# Side-chain swaps in a nanobody against a ubiquitin-like protease domain

The target was the ubiquitin-like protease family profile domain-containing protein from Araneoidea.

Target sequence: MRKFENGIVNLDISTESGTHWVCYYNDPQSDFVEYFDPFGEYKIKGISFSKPSIETYLKSSGKKIIYNTGFLQKFDSVKCGYFCMKYITERNKGNSPARVIYSFTQYPSDHNENSVLNK

Starting nanobody binder, numbered sequentially: QVQLQESGGGLVQAGGSLRLSCAASGTISRFNLMGWYRQAPGKERELVAGITGRGRTNYADSVKGRFTISRDNAKNTVYLQMNSLKPEDTAVYYCAVFPPMADLDDPSTFYWGQGTQVTVSS

All structures and binding effects described here were predicted by computation, and none was measured.

## Trial 1

Arginine in place of Thr52 and tyrosine in place of Arg54, both in the binder's CDR2 loop, were predicted to weaken binding greatly. In the starting design, Thr52 hydrogen-bonded to target Glu41, while Arg54 formed a salt bridge with it and lay against target Phe39, Phe71 and Phe75. The variant could not be placed reliably, so disruption around Glu41 was only a plausible explanation. The starting design was kept.

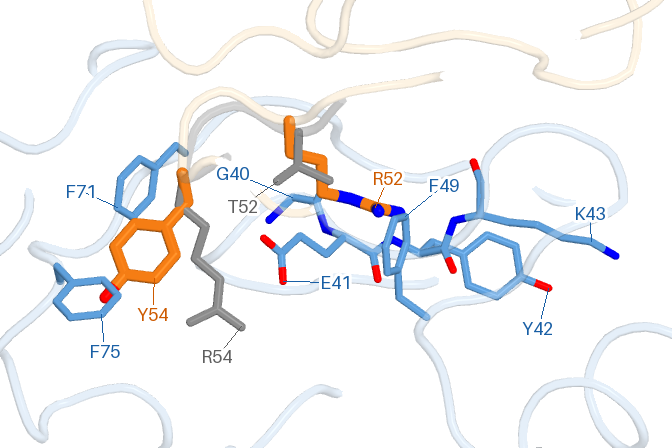
Arginine in place of Thr52 and tyrosine in place of Arg54, overlaid on the earlier pose near target Glu41 and Phe71, with old side chains gray, new ones orange and target residues blue. Throughout, dashed lines are the polar contacts of just the one model drawn; the text follows the consensus of the predictions, so the two can differ.

## Trial 2

With isoleucine in place of Thr52 and histidine in place of Arg54, predicted affinity fell. Ile52 still touched target Glu41 and Phe49 but had no hydroxyl to donate a hydrogen bond, and His54 offered Glu41 a hydrogen bond instead of a salt bridge. The carboxylate probably preferred its original partners, which were retained.

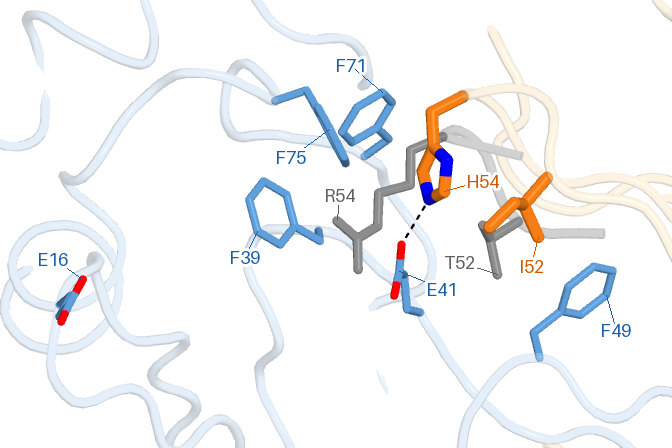
Isoleucine in place of Thr52 and histidine in place of Arg54, near target Glu41, Phe49 and Phe71.

## Trial 3

In the variant with tyrosine in place of both Gly50 and Arg56 in CDR2, modelled recognition was poorer than in the best design so far. Tyr50 added a hydrogen bond to the backbone of target Tyr42, and Tyr56 made one to target Lys43. These apparently did not repay the loss of Arg56's salt bridge with target Glu41 and its contact with target Phe49.

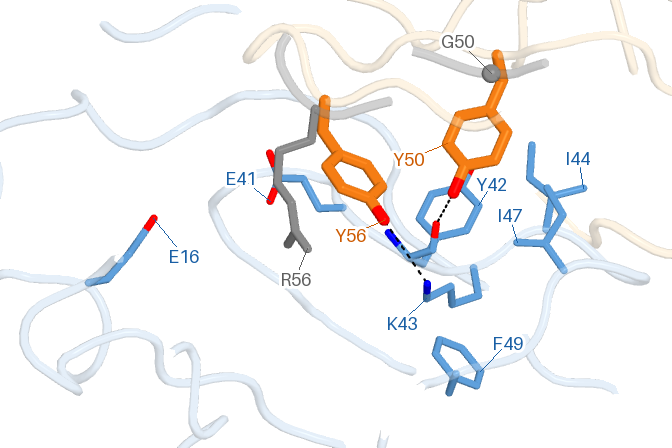
Tyrosine in place of Gly50 and Arg56, near target Glu41, Tyr42 and Lys43.

## Trial 4

A variant with leucine in place of Phe31 (CDR1), proline in place of Gly53 (CDR2) and histidine in place of Phe98 (CDR3) was predicted to be a far weaker binder. Phe31 had rested against target Phe71, Tyr107 and Pro108, and Phe98 against target Thr69, while Gly53 only grazed Phe71. With no dependable structure, the three effects could not be separated.

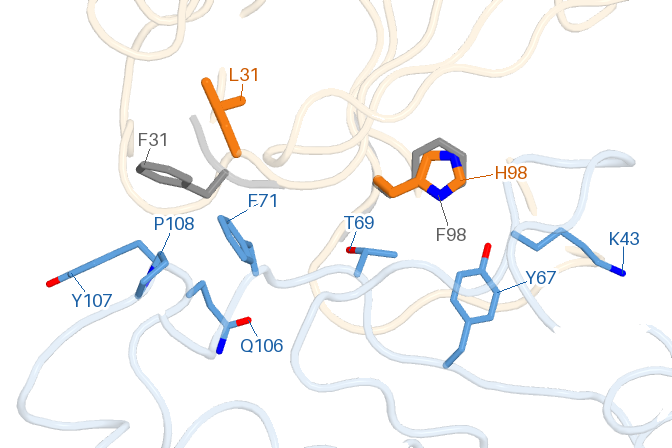
Leucine in place of Phe31 and histidine in place of Phe98, near target Thr69, Phe71 and Tyr107.

## Trial 5

With serine in place of Gly53 and isoleucine in place of Pro100 in CDR3, computed affinity came out far behind the best design so far. Ile100 preserved proline's backbone hydrogen bond with target Thr69 and its packing against target Tyr102 and Gln106, and Ser53 scarcely reached target Phe71. The contacts did not explain the drop, though replacing glycine or proline can change a loop's preferred shape.

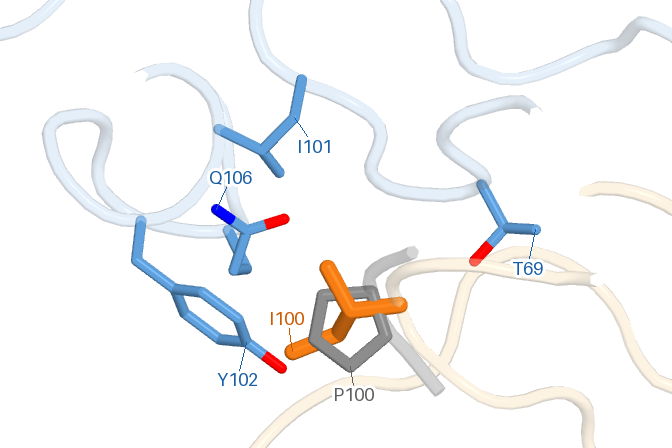
Isoleucine in place of Pro100, near target Thr69, Tyr102 and Gln106.

## Trial 6

Serine in place of Gly53, together with glycine in place of Ala102 in CDR3, was predicted to weaken binding sharply. Gly102 kept the backbone hydrogen bond with target Tyr67 but lost alanine's packing there, while Ser53 leaned on target Phe71. The missing methyl group, a looser CDR3 or the serine could each have contributed.

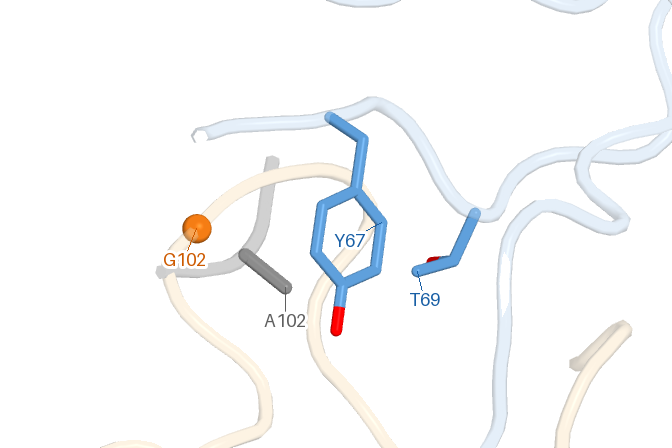
Glycine in place of Ala102, near target Tyr67 and Thr69.

## Trial 7

As a result of valine in place of Tyr59, threonine in place of Pro99 and valine in place of Ala102, predicted affinity rose. Val102 retained both interactions with target Tyr67 and also reached target Thr69. Binder position 59 still only brushed target Ile47, and position 99 kept its backbone hydrogen bond to Thr69. Fuller packing by the branched Val102 was a likely cause, although it was not tested alone. All three swaps were carried forward.

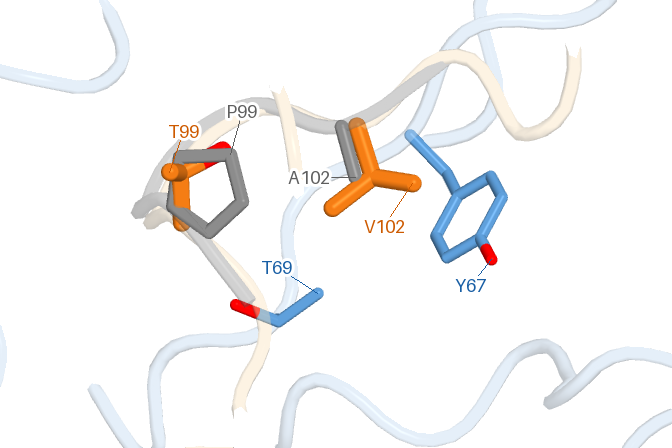
Valine in place of Ala102 and threonine in place of Pro99, near target Tyr67 and Thr69.

## Trial 8

In the variant with proline back in place of Thr99 and leucine in place of Asp103 in CDR3, modelled recognition improved over the best design so far. Asp103 had formed a salt bridge with target Lys64 and touched target Ile66. Leucine gave up the charge but packed against both and against target Phe32, suggesting that this strand surface suited a nonpolar partner. Position 99 bonded as before. Both swaps were kept.

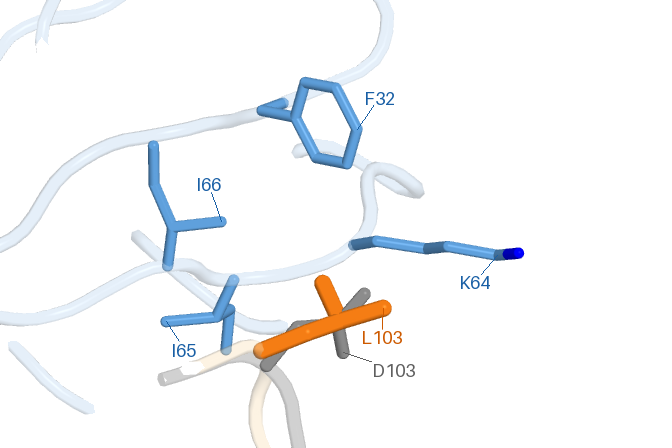
Leucine in place of Asp103, near target Phe32, Lys64 and Ile66.

## Trial 9

With isoleucine in place of Thr52 and tyrosine in place of Leu103, the nanobody was expected to be a much weaker binder. Position 52 again lost its hydrogen bond to target Glu41, and Tyr103 missed target Phe32. Binder Phe31 also parted from target Phe71 and Tyr107, so the disturbance seemed to spread beyond the swapped sites.

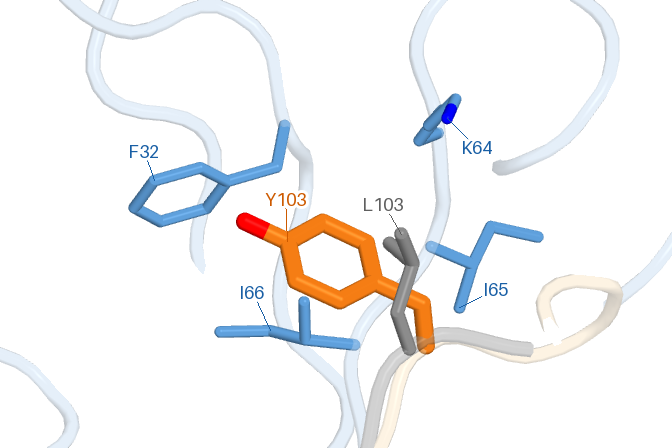
Tyrosine in place of Leu103, near target Phe32, Lys64 and Ile66.

## Trial 10

With histidine in place of Phe31, tyrosine in place of Thr52 and phenylalanine in place of Leu103, computed affinity trailed the best design so far by a wide margin. Phe103 kept all of leucine's partners. The likelier costs were the more polar His31, which lost target Tyr107, and the bulky Tyr52, which made no hydrogen bond to target Glu41.

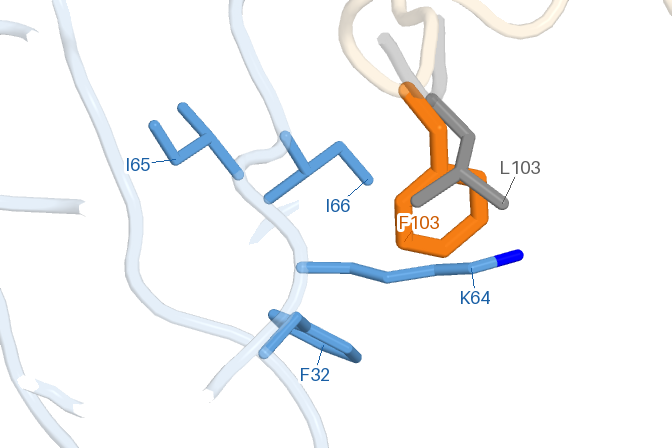
Phenylalanine in place of Leu103, near target Phe32, Lys64 and Ile66.

## Trial 11

The predicted effect of isoleucine in place of Thr52 and valine in place of Gly53 was to weaken binding severely. The hydrogen bond to target Glu41 disappeared once more. Val53 settled against target Phe71 while binder Phe31 lost that residue and target Tyr107. Crowding by valine was not necessarily responsible, because Phe31 had lost the same partners alongside Ile52 in trial 9.

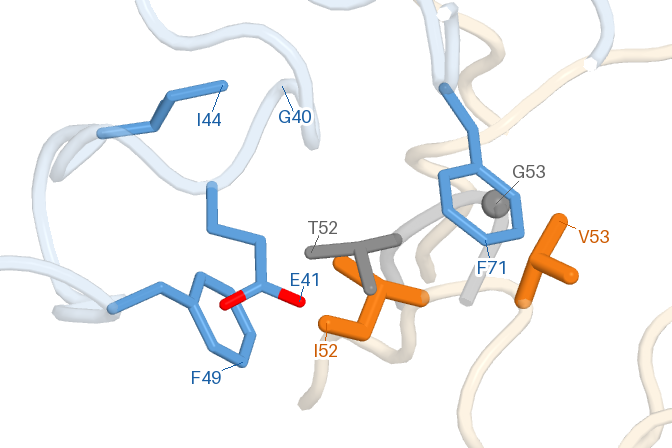
Isoleucine in place of Thr52 and valine in place of Gly53, near target Glu41 and Phe71.

## Trial 12

With serine in place of Gly53 and phenylalanine in place of Met101 in CDR3, much predicted affinity was lost. The flexible methionine had fitted against Pro97, Ala98 and Ile101 of a target helix. The rigid ring lost Ala98 but gained target Ile66 and Tyr102, so its contacts gave no clear explanation. Suspicion also fell on Ser53, since every variant lacking Gly53 had fared far worse.

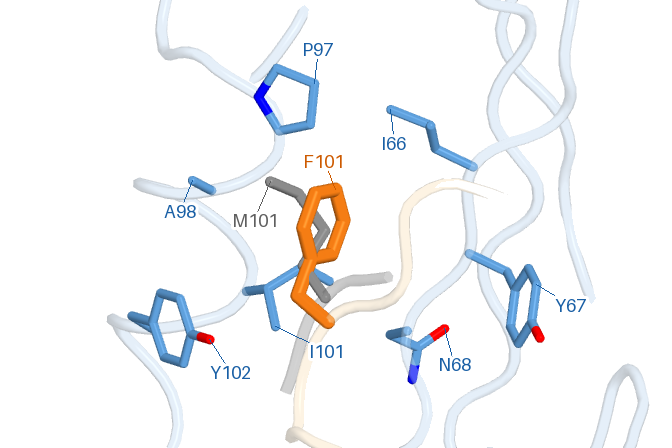
Phenylalanine in place of Met101, near target Ile66, Pro97, Ile101 and Tyr102.

## Trial 13

In the variant with glycine in place of Ser29 (CDR1) and valine in place of Asn58 (CDR2), predicted recognition was better than in the best design so far. The swaps removed hydrogen bonds to the target backbone at Gln106 and Ile44, respectively. Val58, however, kept contact with target Ile44 and Ile47 and added Phe49, a hydrophobic patch suited to valine. Gly29 made no lasting contact, but nearby binder Phe31 gained a backbone hydrogen bond with target Phe71, and binder Asn32 bonded to target Thr69. Either swap might have supplied the benefit, and both were carried forward.

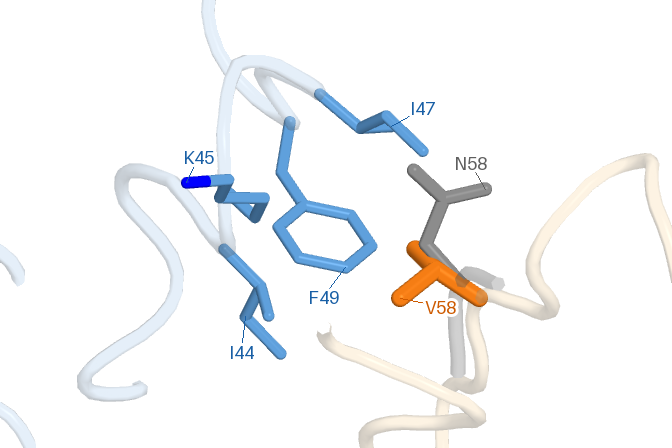
Valine in place of Asn58, near target Ile44, Ile47 and Phe49.

## Trial 14

A variant with valine in place of Phe31 and threonine in place of Phe98 was modelled as a weaker binder. The smaller Val31 picked up target Gly70 but lost target Phe75, Pro108 and the backbone bond with Phe71. Thr98 added a hydrogen bond to target Thr69, while binder Asn32 and Leu33 lost theirs. The rings may have helped to seat CDR1.

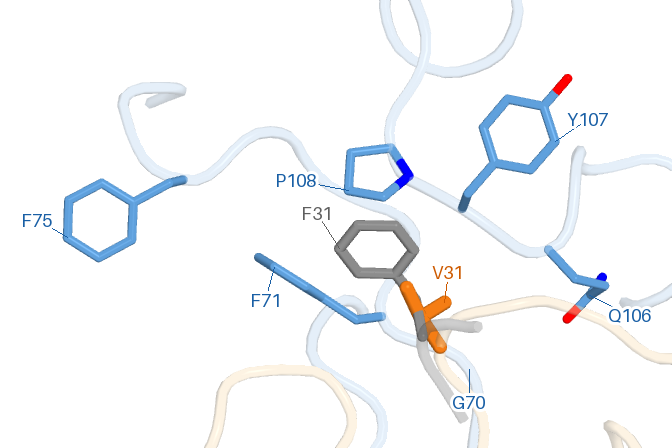
Valine in place of Phe31, near target Phe71, Phe75, Tyr107 and Pro108.

## Trial 15

With tryptophan in place of Phe31, aspartate in place of Asn32 and proline in place of Arg54, computed affinity came out far behind the best design so far. Trp31 lost target Phe75 and the backbone bond with target Phe71, and Asp32 no longer bonded to target Thr69. Pro54 still met the target's phenylalanines but could not pair with the charge of target Glu41. Packing alone apparently could not replace these polar interactions.

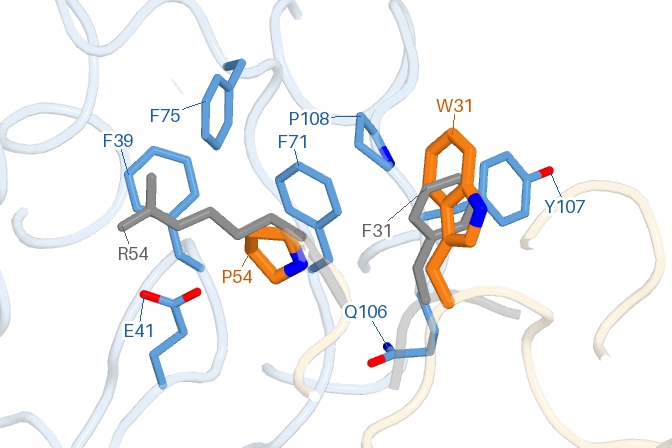
Tryptophan in place of Phe31 and proline in place of Arg54, near target Glu41, Phe71 and Tyr107.

## What the target favored

The best design overall came from trial 13 and was predicted to bind far better than the start. Its new residues were Gly29, Val58, Val59, Val102 and Leu103.

Final sequence: QVQLQESGGGLVQAGGSLRLSCAASGTIGRFNLMGWYRQAPGKERELVAGITGRGRTVVADSVKGRFTISRDNAKNTVYLQMNSLKPEDTAVYYCAVFPPMVLLDDPSTFYWGQGTQVTVSS

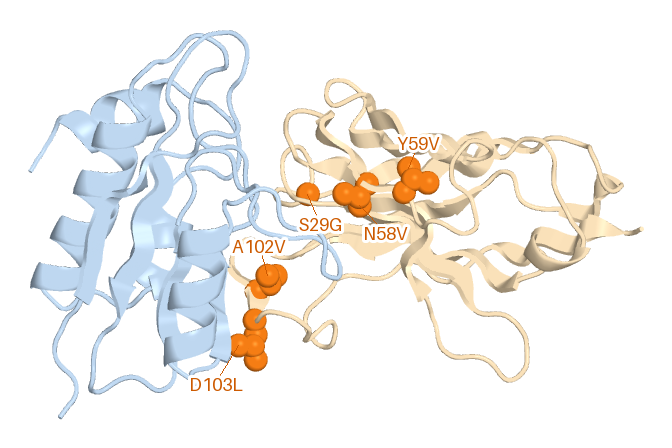
The final complex, with the target pale blue, the binder pale orange and side chains that differ from the start as orange spheres.

The predictions favored a binder that surrounded target Glu41 with a small hydrogen-bond donor, Thr52, and positive charges, Arg54 and Arg56. In CDR1, they favored Phe31 against target Phe71, Phe75, Tyr107 and Pro108, with Asn32 bonding to target Thr69.

Elsewhere, the preference was for backbone pairing supported by medium-sized nonpolar side chains. CDR3 hydrogen-bonded along target Ile65, Tyr67 and Thr69 through Leu104, Val102 and Pro100, with Met101 against the target helix and Leu103 against its strands. Binder Val58 covered target Ile44, Ile47 and Phe49.

The predictions argued against replacing Thr52, Gly53 or Phe31, removing either arginine at 54 or 56, or placing aromatic rings at 101 or 103. Because every trial combined swaps, each of these preferences remained an inference.